Biochemist: One arginine stands out on the target, the invasion associated locus B family protein from Hyphomicrobiales: a positive charge in a loop, beside strands that offer mostly greasy or neutral side chains. Here is the target: MTSIKSSWGFRRLALSLSVCAAFLPAQTSAAGGPPESPDAAKKTAALPGGAQAVSETFEDWLVACSVAQGKKRCVINQQQTDAKTQQRLIAVELQPRNGGADGLLVLPFGLELDKGATLKAGDAQIGQTLRFKTCVPQGCVVPVSFEQKTLETLYKAAAVVVTAHAENGQTLSFQISLKGFGPALSRASALGE
And here is the minibinder we start from: MSYRAEYHNFDDPDAGAEELLWAILLMLIYAKEQNEDDEELVEYLDEAIEAVEKALEIVEEKQ

Folding the sequences together gives this model.
């Protein structure tokens, strides 16, 4: 009688990460920087730990990165939901751009689109009134672009207030928290290099 | 302070799939807006957007 206790049903990979450890030697860098090897170019597309995707939360901001076809892409975003309905009210997503950031603001339906949206940090209006570009099933889209000088203002602020107009003429405001914004944007920029 | 990191190797069931899928969806919408005049690219972006929207539906229904 042959024993059939070979682990039959489980040919899946074990997920055990052996993390170990550095056992040392010395990878002492010459000259104080990590050595520049030919393999470094292939590894510059890696995320921490060799992961294919990373999400990191900095207070109210999410950093999301992924690798596809050897390229890293990182964004930061924030989403807010109505506490009563659990529906998304507003979303913002930005990608770092040399010194600035570009992305989208998504606002709910029912707004007077021709009146656009304005952004304020404290008492300071950020740029000019922005135009709605299109509406998709997730809401109405406003492209945003922040230059470096604008980001410096945002790093000092607690929130951005987005002001728009309901179809009935009422002014509506939506807050975007800036808690964690600076660190999140800096991290996304660093991860994407 | 409030910092949390998750590293995803696609067979990790605790990964923040909804958060990542939502971020991906917004990037696809942004790419479509930046490339409106490229009919072939827009066609593929619309397919990707639809696929991600369906994935989000599935993930949200499991909550």
């Amino acid at each position: 009688m042959t024993s059939i206790k070979s682990s039959w049903g489980f040919r899946r990979l074990a997920l055990s990460l052996s993390v170990c450890a550095a056992f040392l030697p010395a990878q002492t860098s010459a000259a104080g920087g990590p050595p520049e090897s030919p393999d470094a170019a292939k590894k510059t597309a890696a995320l921490p730990g060799g992961a294919q995707a990373v999400s990191e939360t900095f207070e109210d901001w999410l950093v999301a990165c992924s690798v596809a076809q050897g390229k890293k892409r990182c964004v930061i975003n924030q989403q807010q939901t109505d506490a009563k309905t659990q529906q998304r009210l507003i979303a913002v997503e930005l990608q770092p751009r040399n010194g600035g950031a570009d992305g989208l603001l998504v606002l709910p339906f029912g707004l007077e689109l021709d009146k656009g949206a304005t952004l304020k940090a404290g008492d300071a209006q950020i740029g000019q009134t922005l135009r709605f570009k299109t509406c998709v099933p997730q809401g109405c889209v406003v492209p945003v672009s922040f230059e470096q000088k604008t980001l410096e203002t945002l790093y000092k602020a607690a929130a951005v207030v987005v002001t728009a107009h309901a179809e009935n003429g009422q002014t509506l405001s939506f807050q975007i928290s800036l808690k964690g914004f600076g660190p999140a944007l800096s991290r996304a920029s660093a991860l994407g290099e | 302070m409030s910092y949390r990191a998750e590293y995803h190797n696609f067979d990790d069931p605790d990964a923040g799939a909804e958060e990542l899928l939502w971020a991906i969806l917004l990037m696809l919408i942004y790419a479509k807006e930046q490339n409106e005049d490229d009919e072939e690219l827009v066609e593929y972006l619309d397919e990707a957007i639809e696929a991600v929207e369906k994935a989000l539906e599935i993930v949200e229904e499991k909550q």
The arginine is R88. What meets it?

Structural biologist: Two binder residues: W22, on the first helix, lies against it, and E60, on the second, forms a salt bridge with it. The rest of helix 1 runs across the target's strands, with L26 and M27 near E93 and V75, and Y30 over G103 and L104. The binder's first strand, residues 3 to 8, pairs backbone to backbone with the target's edge strand around A53, S55 and T57. Keep in mind that no binding has been measured here: the structures and the rankings are both computed.

Biochemist: The first round makes three changes to the starting design, our first parent: E6F, E18D and A23G. What do the old residues do?

Structural biologist: E6 pairs through its backbone with the target's S55. E18 makes light contact with R88, and A23 sits loosely among A64, V75, N77 and E93. The triple variant ranks worse in the predictions, so the parent stays. The model gives no reliable placement for the new side chains, and with three changes together the blame can't be assigned.

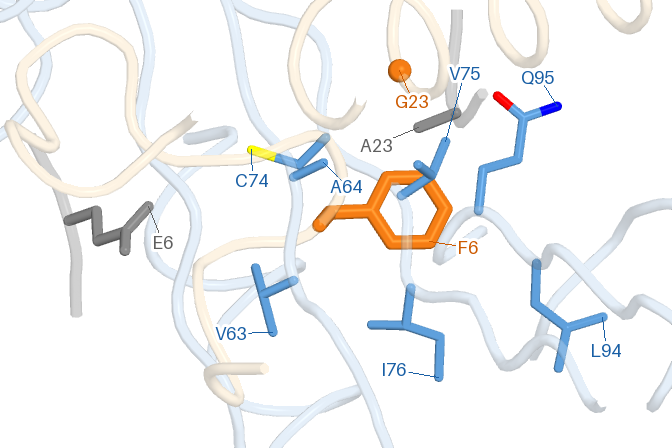
E6F and A23G laid onto the earlier design's pose, with old side chains in gray, new ones in orange and target residues including A64, V75 and Q95 in blue. Only one of the repeated predictions is pictured each time, with dashes for its possible hydrogen bonds; some don't hold up in repeat predictions, and the text doesn't count them.

Biochemist: Next, A23G alone on the same parent. That removes only a methyl group from the middle of helix 1, where A23 lightly touches A64, V75, N77 and E93. Does it matter?

Structural biologist: It does: a predicted loss, and the parent is kept. So A23G is enough by itself to lower the ranking, though E6F and E18D remain unjudged. The new pose is uncertain, but glycine makes a helix more flexible, which is a likely reason.

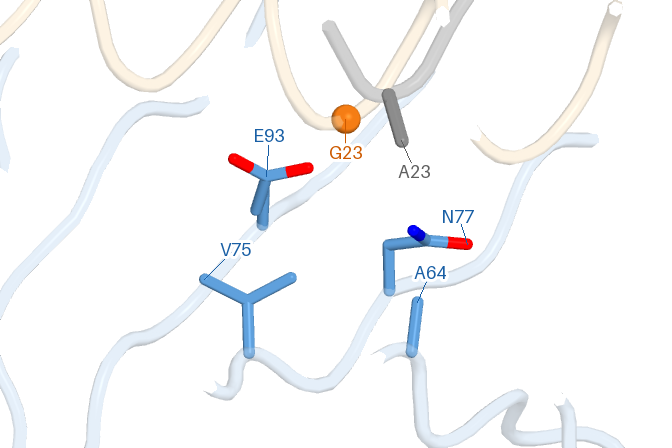
A23G beside the target's A64, V75, N77 and E93.

Biochemist: Now L26I, on helix 1. Leucine and isoleucine are equally greasy and equal in size. What does L26 touch?

Structural biologist: It lies against the target's E93. With isoleucine the modelled interface deteriorates, and the parent is unchanged. The new side chain isn't placed with confidence, so the contacts don't explain the drop. Since only the shape differs, isoleucine's branch close to the backbone probably fits less well at this spot.

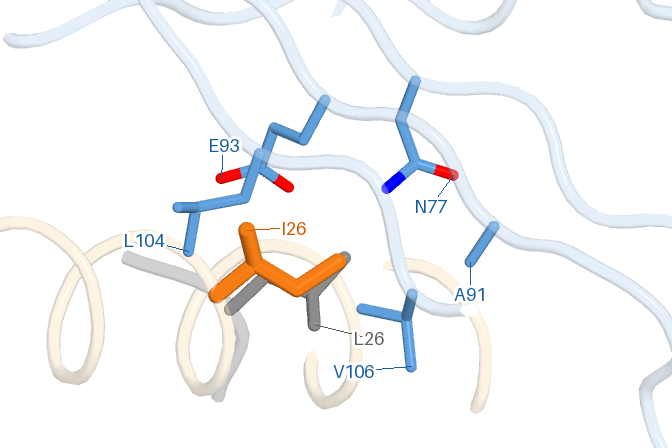
L26I near the target's N77, A91, E93, L104 and V106.

Biochemist: E53N moves us to helix 2. E53 hydrogen-bonds to the target's Q138, and asparagine is shorter and uncharged.

Structural biologist: The ranking hardly moves, so the parent stands. Whether N53 still reaches Q138 is unclear from the model. The level result suggests that the charge at 53 counts for little, which is plausible opposite a neutral glutamine.

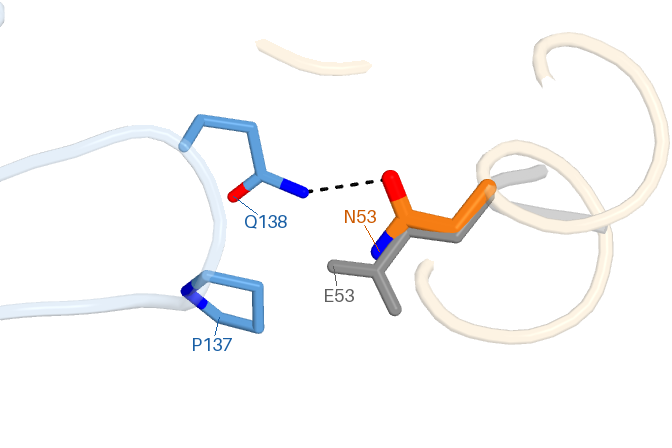
E53N near the target's P137 and Q138.

Biochemist: Then M27E, back on helix 1. M27 rests on V75, and its backbone hydrogen-bonds to E93.

Structural biologist: This variant ranks worse in the predictions, and the parent stays in place. The model can't settle where E27 goes. The likely trouble is polarity: a charged side chain is a poor substitute for a greasy one against V75.

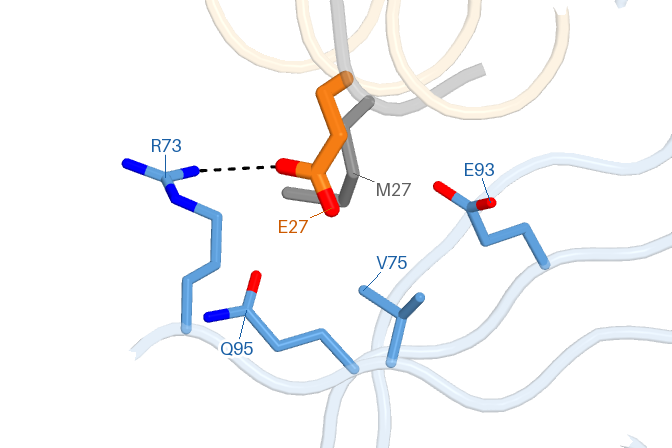
M27E with the target's R73, V75, E93 and Q95.

Biochemist: E19Q removes a charge but keeps the length. E19 lies along the target's L62.

Structural biologist: No real change in the predicted ranking, and the parent is retained. Q19 still lies along L62, and elsewhere L26 picks up a contact with L104. Leucine offers nothing for a charge to pair with, so losing it probably costs little.

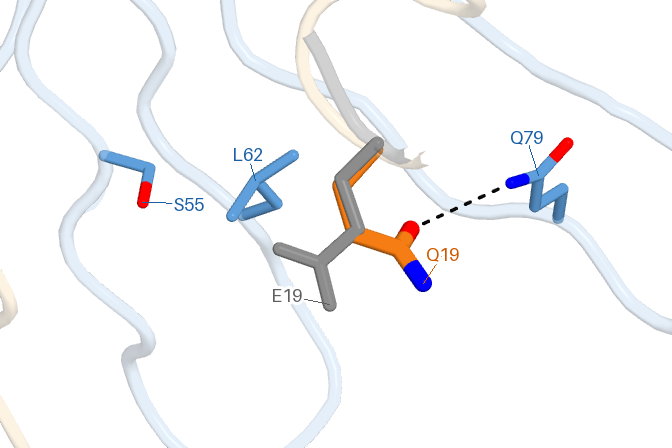
E19Q near the target's S55, L62 and Q79.

Biochemist: Another triple: R4K, H8L and E53Q. The first two are on the strand, the third on helix 2.

Structural biologist: In the parent, R4 pairs with T57 through its backbone and adds a further hydrogen bond to it. H8 pairs with Q52 and A53, touches A53 and V54, and hydrogen-bonds to S55. E53 bonds to Q138. The variant comes out level with the parent, which is therefore kept. None of the new side chains has a dependable pose. Strand pairing runs through the backbone, so it may survive such swaps, but changes made together could also cancel out.

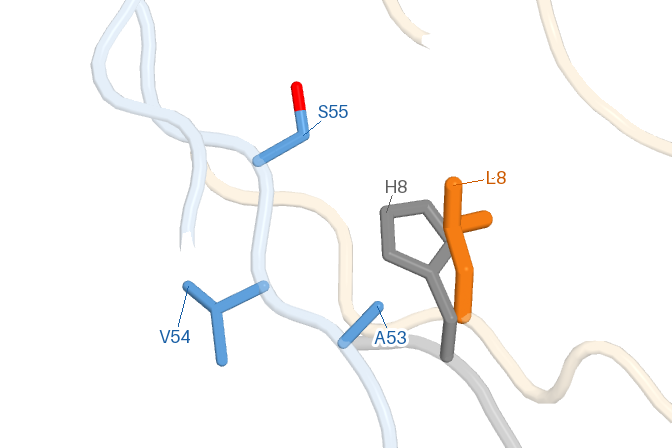
H8L near the target's A53, V54 and S55.

Biochemist: Now two acids are shortened, E36D and E60D. Both make salt bridges, E36 with K133 and E60 with R88.

Structural biologist: Again the prediction is a tie, and the parent doesn't change. D36 keeps its bridge to K133, while D60 has no lasting contact with the target. Aspartate is one carbon shorter, which may be why the R88 bridge goes. Its loss doesn't show in the ranking.

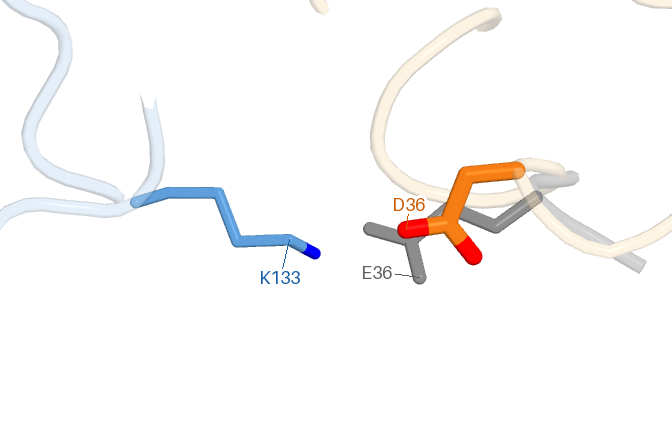
E36D and the target's K133.

Biochemist: H8E puts a negative charge on the strand, where H8 pairs with Q52 and A53, touches V54 and hydrogen-bonds to S55.

Structural biologist: It ranks about even with the parent, which we keep. E8 can't be placed reliably. Leucine at this position, though in company, also came out even, so the histidine side chain itself probably contributes little.

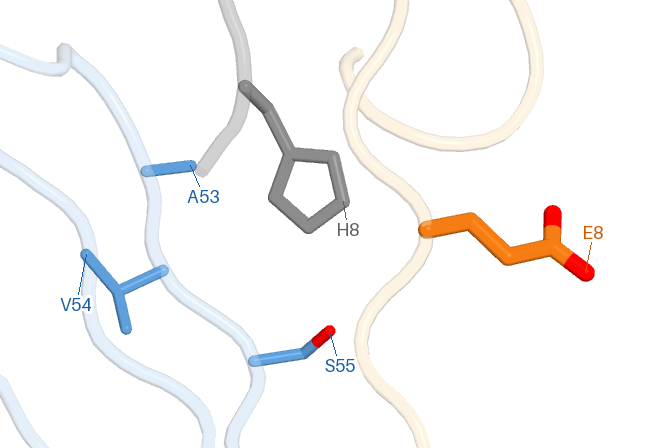
H8E laid onto the earlier design's pose, with the target's A53, V54 and S55.

Biochemist: Back to the arginine. W22E replaces the large aromatic that touches Q79, R88 and Q138 with an acid.

Structural biologist: The predictions show neither gain nor loss, and the parent remains. With no trustworthy pose for E22, the contacts can't say why. An attraction between the acid and R88 might make up for the lost aromatic surface, but that is only a guess.

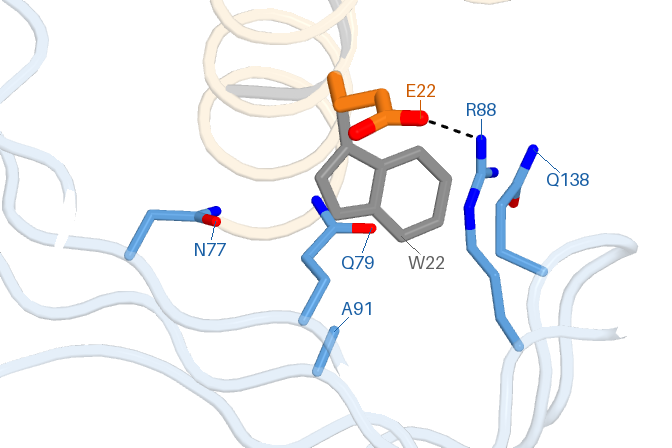
W22E among the target's N77, Q79, R88, A91 and Q138.

Biochemist: Same position, W22F: still aromatic, but smaller. The tryptophan's contacts are again Q79, R88 and Q138.

Structural biologist: This one ranks better, a predicted gain, so the design with F22 becomes the parent. F22 keeps all three contacts and adds A91, while E19 lets go of L62. The smaller ring probably sits closer to the surface while staying nonpolar.

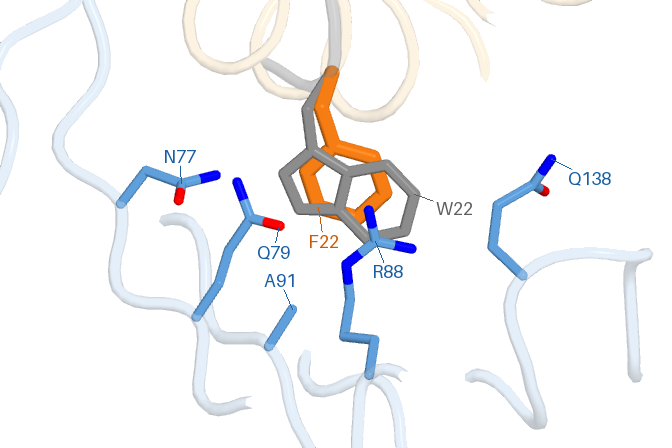
W22F among the target's N77, Q79, R88, A91 and Q138.

Biochemist: On that new parent, D12V and L20V go in together. D12 is in the loop before helix 1 and has no lasting contact with the target; L20, on the helix, touches A53.

Structural biologist: The modelled interface improves, and both changes are carried forward. V12 still has no lasting contact, and V20 only brushes A53 and S55. The pose shifts: E19's backbone gains a hydrogen bond to Q79, while S2's loses one to E59. Those contacts don't explain the gain, and nothing here separates the two changes.

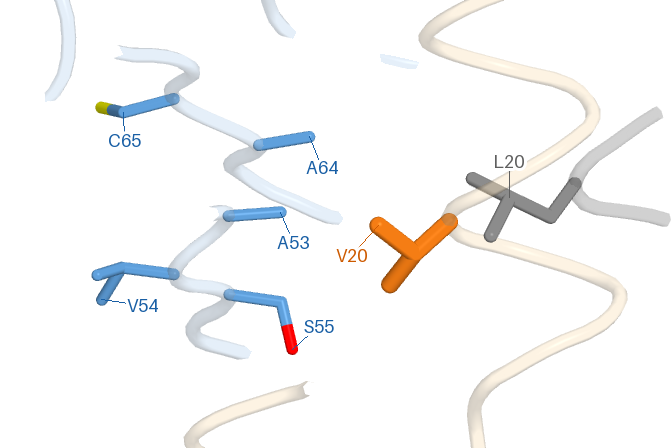
L20V near the target's A53, V54, S55, A64 and C65.

Biochemist: The next three are M1Y, V20F and F22Q. M1 touches E59 and P183, V20 lightly meets A53 and S55, and F22 covers Q79, R88, A91 and Q138.

Structural biologist: The variant ranks far worse, a large predicted loss, and the parent is kept. None of the three new side chains has a convincing pose. Swapping F22's aromatic ring for a polar amide may be part of it, but the changes aren't separated.

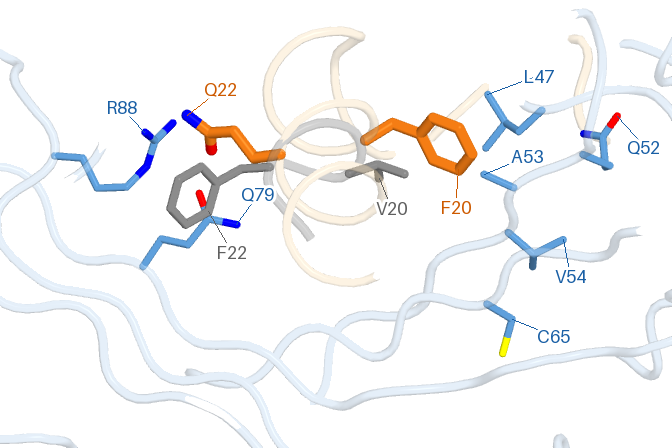
V20F and F22Q laid onto the earlier design's pose, with target residues including A53, Q79 and R88.

Biochemist: A31D is a single change, late in helix 1. A31 has no steady contact with the target.

Structural biologist: It ranks better in the predictions and becomes the parent. D31 forms a salt bridge with the target's R73, and opposite charges attracting is the natural reading. The pose shifts, and there is a price: M1 loses its contact with E59, and Y3 its hydrogen bond to E56.

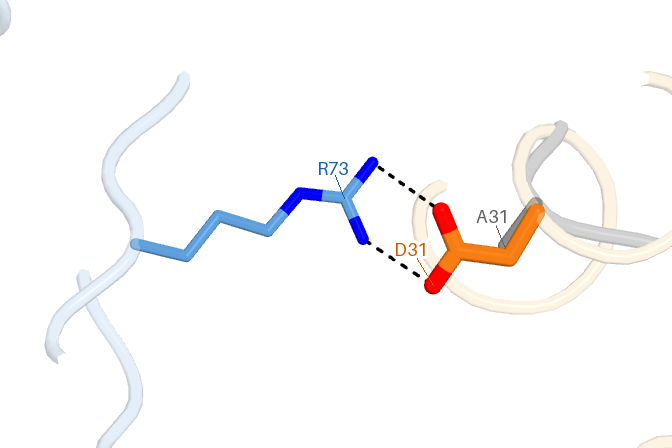
A31D and the target's R73, with the old binder laid onto the new pose.

Biochemist: Now E19F, A23V and Y30F, all on helix 1. E19's backbone bonds to Q79, A23 sits against N77, and Y30 covers G103 and L104.

Structural biologist: Together they rank worse, so the parent holds. Yet the contacts look healthy: F19 keeps the backbone bond and lies against L62 and Q79, V23 stays on N77, and F30 reaches Q95 and D102 as well as G103 and L104. The pose is different, but the contacts don't explain the loss.

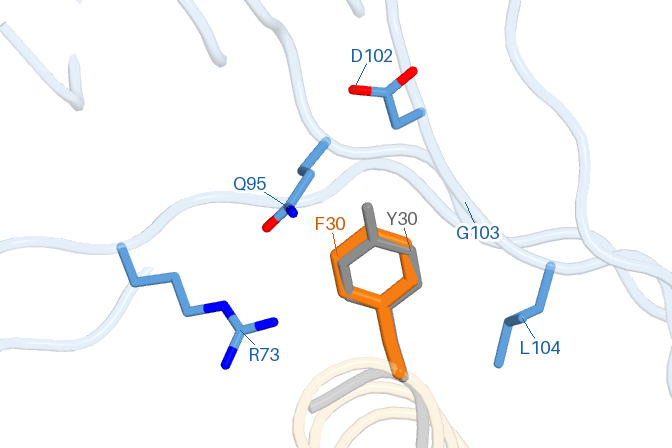
Y30F near the target's R73, Q95, D102, G103 and L104.

Biochemist: A23V returns in the next round, with V20L and E53Q. V20L restores the original leucine. V20 lightly touches S55 and L62, A23 meets N77, and E53 bonds to Q138.

Structural biologist: This time it's a predicted gain, and all three changes join the parent. L20 and V23 keep the contacts of the residues they replace. Q53 keeps its hydrogen bond and now also rests against Q138. As the pose shifts, H8 pairs with A53, E19 meets L62 and I29 reaches V136. The credit belongs to the set; A23V was also in the losing trio before it, so it can't be singled out.

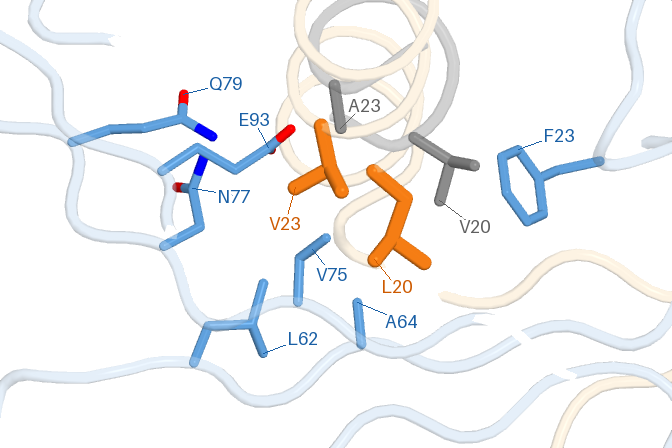
A23V and V20L near target residues including L62, V75 and N77.

Biochemist: Y30F, now by itself on this parent. Y30 covers Q95, D102, G103 and L104.

Structural biologist: The ranking is essentially unchanged, so the parent keeps its tyrosine. F30 still covers D102, G103 and L104 but not Q95. The ring seems to do most of the work, with the hydroxyl adding little. It also makes Y30F a less likely culprit in the earlier trio, though that parent was different.

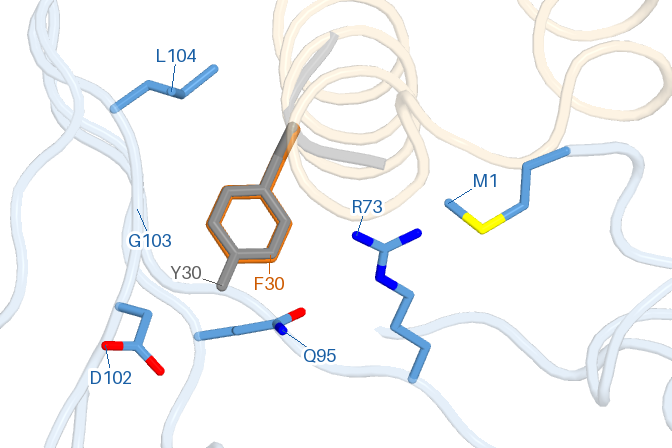
Y30F near target residues including Q95, D102, G103 and L104.

Biochemist: So which design is the overall best?

Structural biologist: The one combining V20L, A23V and E53Q with the earlier gains. Against the start it carries D12V, W22F, A23V, A31D and E53Q, with L20 back to its original leucine, and it ranks far better in the predictions. Its sequence is: MSYRAEYHNFDVPDAGAEELLFVILLMLIYDKEQNEDDEELVEYLDEAIEAVQKALEIVEEKQ

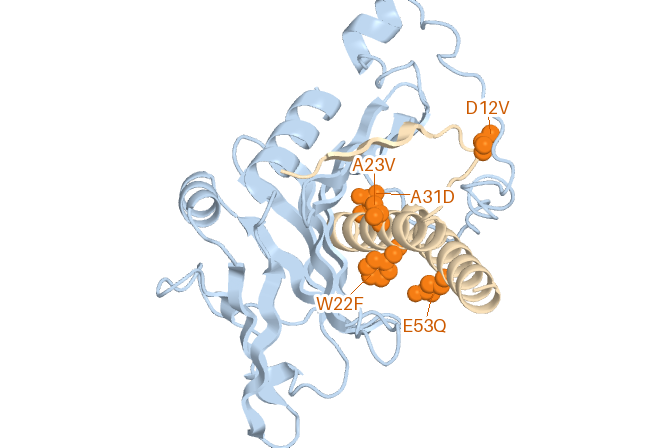
The whole final complex, target in pale blue and binder in pale orange, with the side chains that differ from the start as orange spheres.

Biochemist: What does this target want from a binder, then?

Structural biologist: The predictions favor a strand that pairs by backbone with the target's edge from A53 to E59, and a helix that covers the neighboring strands. On the strand, the side chain at 8 looks flexible. On the helix, the predictions favor phenylalanine at 22, against Q79, R88 and A91; leucine at 26; a greasy residue such as methionine at 27, over V75; and an aromatic ring at 30, over G103 and L104. They also favor an acid at 31 to meet R73. An acid at 36 bridges K133 at either length, though nothing uncharged is tried there. Position 53 tolerates neutral, polar side chains facing Q138.

Biochemist: And what should a designer avoid?

Structural biologist: Glycine at 23, isoleucine at 26 and glutamate at 27 each rank worse on their own. Be wary of glutamine at 22 and phenylalanine at 19 or 20, which appear only in losing combinations, so their own share is unknown. Valine at 23 sits in one losing set and one winning set, so it is acceptable in the right company rather than proven helpful.